# Redesigning an antibody Fv against a mycobacterial anti-sigma factor antagonist

The target is an anti-sigma factor antagonist from Mycobacterium: MNLTLTSDSTSQSAILHIDGDVEYTTASALVEAAGKLLADHPVLRDLHLDCAQMTLCDSAGISALLTIHLRTSAAGVHLHLDRRPDFLERLLDITGILEHLTAAPNVRSRRRADAVDMADESGVV

The starting Fv, numbered sequentially along each chain, is: VH: EVQLQQSGPELVKPGASVKMSCKASGYLSFFDIFHWVKQKPGQGLEWIGYIPLEFGLFKYNEKFKGKATLTSDKSSSTAYMELSSLASEDSAVYYCARVDKETPEEYWGQGTLVTVSA VL: NIMMTQSPSSLAVSAGEKVTMSCKSSQSLLRSRFNENLLAWYQQKPGQSPKLLIYWASNRASGVPDRFTGSGSGTDFTLTISSVQAEDLAVYYCHQWYSTNTFGGGTKLEIK

Structure prediction before any mutation:
Amino acid sequence: MNLTLTSDSTSQSAILHIDGDVEYTTASALVEAAGKLLADHPVLRDLHLDCAQMTLCDSAGISALLTIHLRTSAAGVHLHLDRRPDFLERLLDITGILEHLTAAPNVRSRRRADAVDMADESGVV
Amino acid sequence: EVQLQQSGPELVKPGASVKMSCKASGYLSFFDIFHWVKQKPGQGLEWIGYIPLEFGLFKYNEKFKGKATLTSDKSSSTAYMELSSLASEDSAVYYCARVDKETPEEYWGQGTLVTVSA
Amino acid sequence: NIMMTQSPSSLAVSAGEKVTMSCKSSQSLLRSRFNENLLAWYQQKPGQSPKLLIYWASNRASGVPDRFTGSGSGTDFTLTISSVQAEDLAVYYCHQWYSTNTFGGGTKLEIK
């Protein structure tokens, strides 16, 4: 698995390009890369995972995406899964987790608790 | 071969709650999803919602929000549905169904009859 | 919300006859990315759980006899039984999962 980073000049949007398999031997590296990106870019608003060259995603891969979503949500960053290949699109559709993984972050943390999260579930605990 | 065994029939009073189970036997995948479906006597099928076995993310038909609560327990391969504030319109057979993500095959439980009697 | 309308609500035929039943949706069920219609047909025999017959409008599920044929696309779908058998006594439901999940009202098939 190879990971490359592209960010815009404002550091508010970043793209993490995924090339290869996301499975139990590589999934932790993806989580670590996303975590470091969030730490290094405190003004980030959008994180895009470019999935066009992803070749495999097993249960460890799904767990990694869920972990990344938890961290992006906690940081007020919107996670996107861009250019999903057919196998990934079917996997996320069948499991029903795509909407959760790409949901906008809780606006309460961005507005210092002025808003009530109107969604009745908050995802993985 | 997967089989789904649902909990037995329930006779309950209005205002009560009931929690039913759907236990899977055989091999289960991390990506398995359990659907719940209602059927009133002599009537058609109505989708309630689904829950993935491995994680607590769920989707409900808006009609059943506040009525049904879906949970799962991976260690026992069991999905649960709780119905609250039961009324006569909740008298039905409730089915669970497992979707196989690799082949669009479905496995259905035998149904749980719920009767709400004044 | 997608409405699903089945017709007729019931019919009776003799064994060996051809049966055709209709399912119509209030909006297209075609997922264009995969060229797939997100429509299934279910059979429910008296006193039994539903059984999947057809998925993606035209694909037979495992173990389903060749006499069952699904056809159609977009908003108009048909289930055909080419030579009805006595064991085909059931209610037949269409089901969409394009947006949420909706079942049709069913078509009851009786054998004279």

Every structure and binding outcome here comes from computational prediction, not from measurement.

1. What happens when VH K101R is combined with VL F34D/E36Q? The first replacement is in CDR-H3 and the others are in CDR-L1. Their original contacts are unknown, because the starting Fv has no reliably modelled position on the target. Predicted binding is weaker, so the start remains the working design. The variant cannot be placed either, and no single replacement can be blamed.

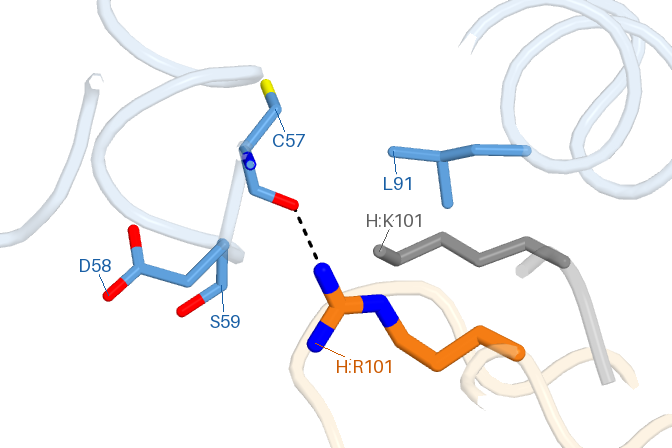
VH K101R near target C57, D58, S59 and L91, with the old binder laid onto the new pose (old side chain gray, new one orange, target residues blue). In every panel, a dashed line is a polar contact in that particular model; the text follows the consensus of the predictions, so the two can differ.

2. What does a hydroxyl on the CDR-L1 ring do, as in VL F34Y? The phenylalanine has no known partners at this stage. This design is predicted to bind more weakly and is set aside. Its pose stays uncertain, so contacts cannot explain the result.

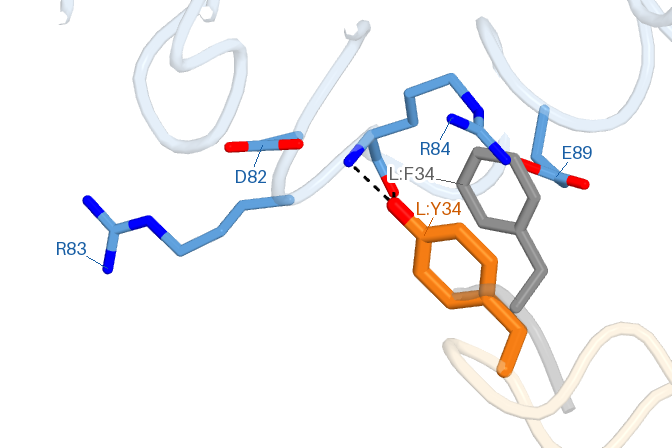
VL F34Y near target D82, R83, R84 and E89, with the old binder laid onto the new pose.

3. How does VH F58L, which trades a CDR-H2 ring for a branched side chain, compare? Here too, the old residue's contacts are unknown. The prediction is for weaker binding, and the working design is unchanged. The leucine version has no dependable pose from which to read a reason.

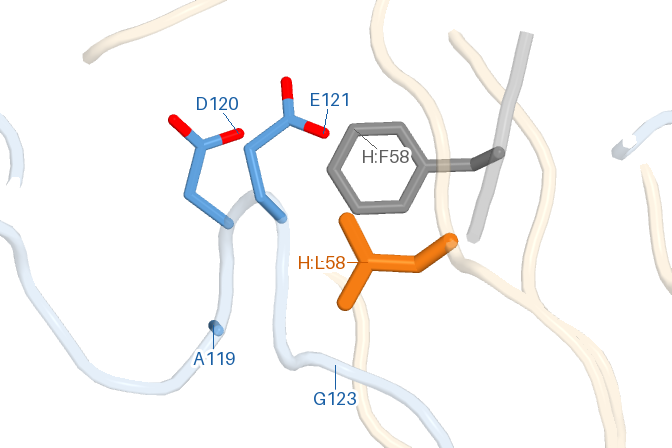
VH F58L beside target A119, D120, E121 and G123.

4. What comes of putting an acid in CDR-H1 with VH F31E? The outgoing phenylalanine has no established place on the target. Predicted binding is stronger, and this becomes the working design. The complex now has a credible pose, with VH E31 resting against target L91 and T95. It forms no salt bridge, so the gain may come from replacing a bulky ring with a flexible side chain whose carbon stem can lie along the target helix.

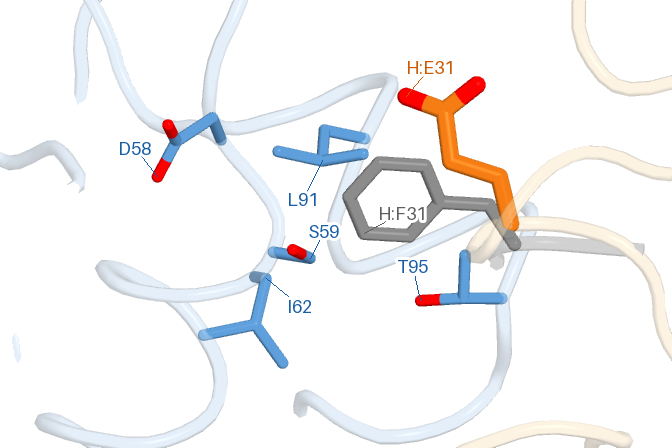
VH F31E with target D58, S59, I62, L91 and T95.

5. What if a CDR-H3 side chain is removed altogether, with VH K101G? The lysine only grazes target I94. Predicted binding is about the same, and the replacement is not kept. The glycine also grazes I94, and the pose shifts: VH I33 picks up that residue, VH V99 loses it, and VH L57 leaves target G123. The lysine seems to contribute little, and the other changes may cancel out.

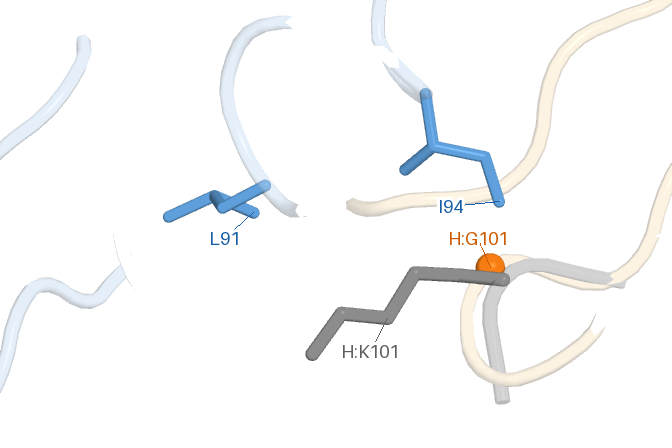
VH K101G near target L91 and I94.

6. How does CDR-H2 respond to VH P52N? The proline makes only glancing contact with target T95. Stronger binding is predicted, so the asparagine joins the working design. VH N52 hydrogen-bonds to the backbone of T95, while VH F58 gains contact with target V125 and VH V99 loses target I94. The new bond is the likely benefit: an amide can donate a hydrogen bond to backbone near the end of a helix, which proline cannot.

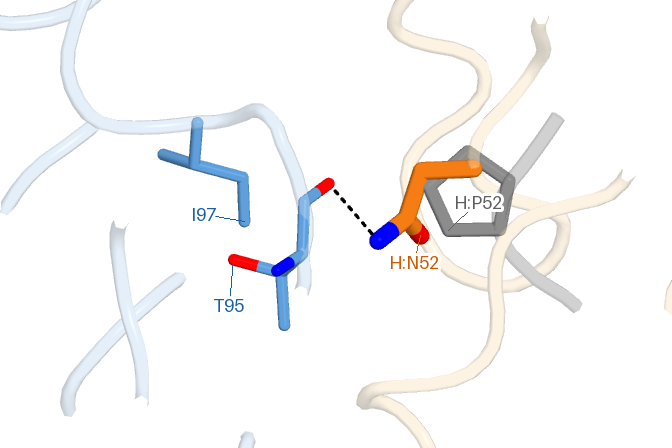
VH P52N with target T95 and I97.

7. Does the position of a branch matter, as in VH L57I? This CDR-H2 leucine lies against target L66, I97 and H100. The isoleucine gives stronger predicted binding and is carried forward. It keeps those partners and also reaches V124 in the target's tail. Branching closer to the backbone may fit this largely hydrophobic patch better, though a contact so near a chain end deserves caution.

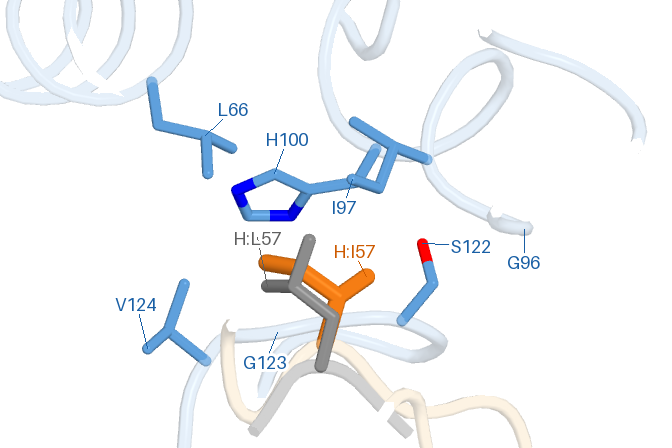
VH L57I among target L66, G96, I97, H100, S122, G123 and V124.

8. What is the effect of a flexible side chain in place of a CDR-H1 ring, with VH F30M? The phenylalanine sits against target D58, S59, I62 and L91. Predicted binding hardly changes, and the working design keeps phenylalanine. Methionine loses I62 but holds the rest, which suggests that a sizeable hydrophobic side chain can serve here without being aromatic.

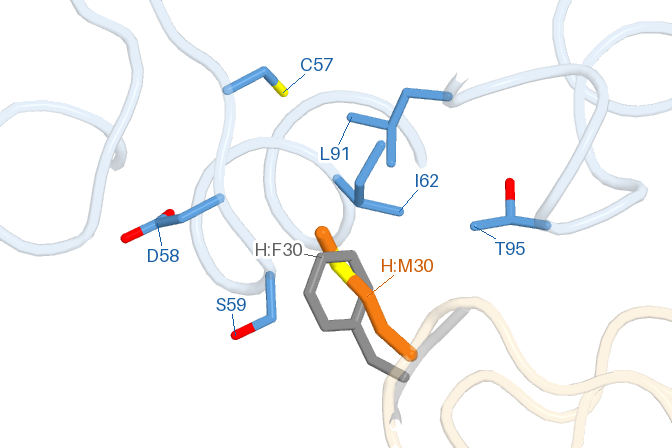
VH F30M with target C57, D58, S59, I62, L91 and T95.

9. How does the Fv fare with VH I57T and VL R33V/W56D together? VH I57 covers target L66, I97, H100 and V124. VL R33, in CDR-L1, forms salt bridges with target D86 and E89 and a hydrogen bond to the backbone of R84, while VL W56, in CDR-L2, just brushes target R90. Predicted binding is far weaker, and the design is dropped. No trustworthy pose remains. Valine cannot make the arginine's salt bridges and threonine offers less hydrophobic surface, so both are plausible causes, but the effects cannot be separated.

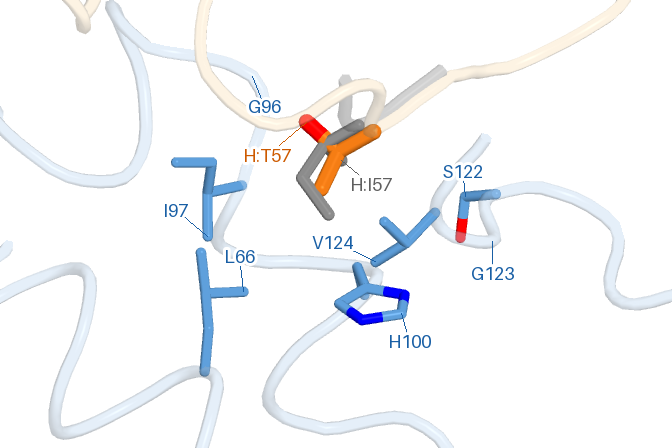
VH I57T near target L66, I97, H100 and V124, with the variant laid onto the earlier design's pose.

10. What does a small polar residue do in CDR-H2, with VH F55S? The ring nestles against target S59, I62, L66 and I97. The model predicts much weaker binding, so phenylalanine stays. Serine only skims target L66, I97 and V124, and VH E31 loses contact with target I94. Serine is probably too short and polar to cover the hydrophobic surface that the ring buries.

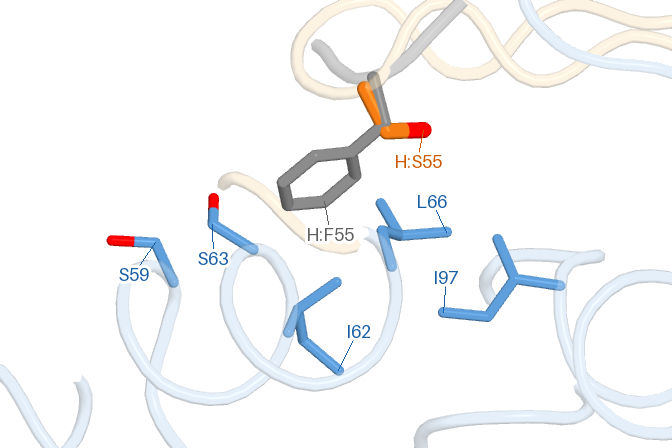
VH F55S with target S59, I62, S63, L66 and I97.

11. What follows from VH I33L/D100N/K101G? VH I33, in CDR-H1, touches target T95, while VH D100 and K101, in CDR-H3, have no consistent partners in the working design. Predicted binding comes out stronger, and all three replacements are kept. VH L33 contacts target G96 as well as T95, VH N100 still has no regular partner, and VH G101 grazes target I94. Elsewhere, VH F30 gains T95 and VH E102 loses I94. A closer fit around T95 and G96 is a reasonable explanation, but credit belongs to the set, especially as K101G alone made little difference earlier.

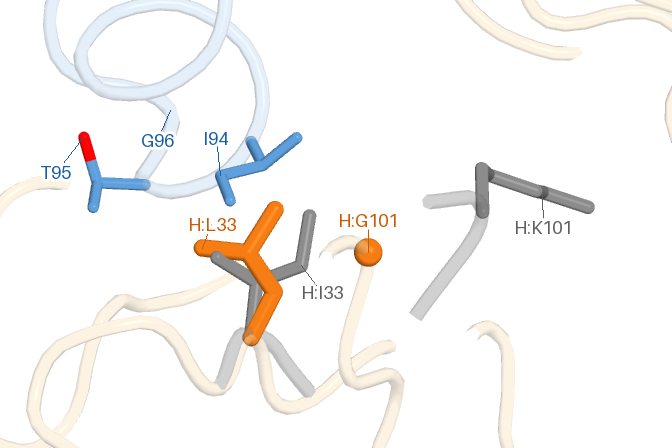
VH I33L/K101G with target I94, T95 and G96.

12. What happens with a larger side chain at the same CDR-H1 site, VH L33W? The leucine lies against target T95 and G96. Predicted binding becomes far weaker, and the working design retains leucine. The complex loses its well-defined pose. Since glycine has no side chain, the binder sits close to the target backbone here, probably leaving too little room for tryptophan.

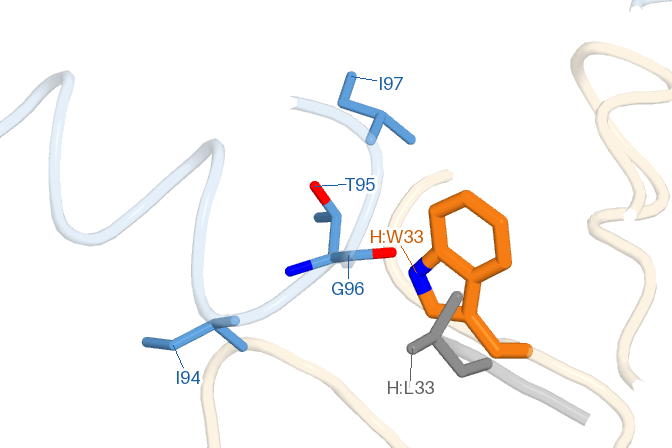
VH L33W beside target I94, T95, G96 and I97.

13. What about VH L33W/K59Y together with VL F34E? VH L33 touches target T95 and G96, VH K59 in CDR-H2 forms a salt bridge with target E99, and VL F34 rests on target D86, E89 and R90. This combination is predicted to bind far more weakly and is discarded. It has no reliable pose. Tyrosine gives up the salt bridge, and glutamate would sit near target acids. However, L33W alone already causes a large loss, so the cost of the other replacements is unknown.

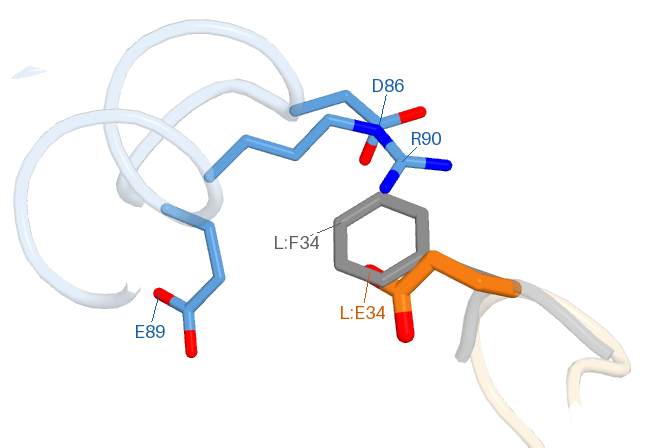
VL F34E near target D86, E89 and R90, with the variant laid onto the earlier design's pose.

14. Does adding a hydroxyl in CDR-H2, with VH F58Y, make a difference? In the working design, this phenylalanine has no persistent contact with the target. Predicted binding is essentially unchanged, and the replacement is not adopted. Tyrosine finds no steady partner either, so its hydroxyl appears to have nothing to engage.

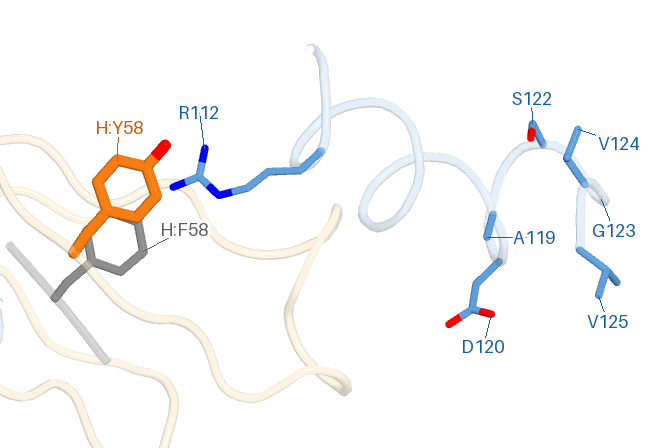
VH F58Y near target R112, A119, D120, S122, G123, V124 and V125.

The best overall is design 11, carrying VH F31E/I33L/P52N/L57I/D100N/K101G and an unchanged VL. Its predicted binding is far stronger than that of the start, and its interface is modelled with confidence.

Its sequence is: VH: EVQLQQSGPELVKPGASVKMSCKASGYLSFEDLFHWVKQKPGQGLEWIGYINLEFGIFKYNEKFKGKATLTSDKSSSTAYMELSSLASEDSAVYYCARVNGETPEEYWGQGTLVTVSA VL: NIMMTQSPSSLAVSAGEKVTMSCKSSQSLLRSRFNENLLAWYQQKPGQSPKLLIYWASNRASGVPDRFTGSGSGTDFTLTISSVQAEDLAVYYCHQWYSTNTFGGGTKLEIK

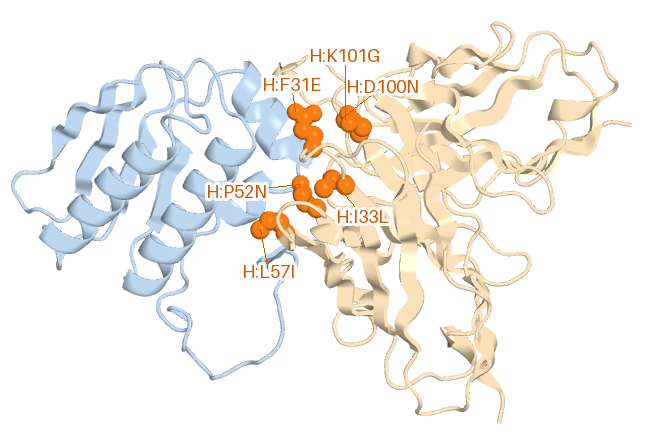
The final complex, with the target pale blue, the binder pale orange and the side chains that differ from the start as orange spheres.

On this target, the predictions favor hydrophobic side chains over the mostly helical patch formed by S59, I62, L66, L91 and I97. CDR-H1 and CDR-H2 supply them: a large ring at VH 55, isoleucine over leucine at VH 57, and phenylalanine or methionine at VH 30. Around target T95 and G96, they favor a close fit, with glutamate at VH 31, a medium-sized aliphatic residue at VH 33, and backbone hydrogen bonds from VH N52 and Y50.

Complementary charges surround this core in the model. VH K59 pairs with target E99, VL R33 with D86 and E89, and VL E36 with R90. VL R31 pairs with target D93, though it also sits near the like-charged R90, and VL F34 lies across target D86, E89 and R90. None of these charged positions was tested alone, so their individual worth is uncertain. CDR-H3 makes little direct contact.

The clearest things to avoid, by these predictions, are a small polar residue at VH 55 and tryptophan at VH 33. Removing the salt bridges, or placing an acid beside target D86 and E89, looks risky on less direct evidence.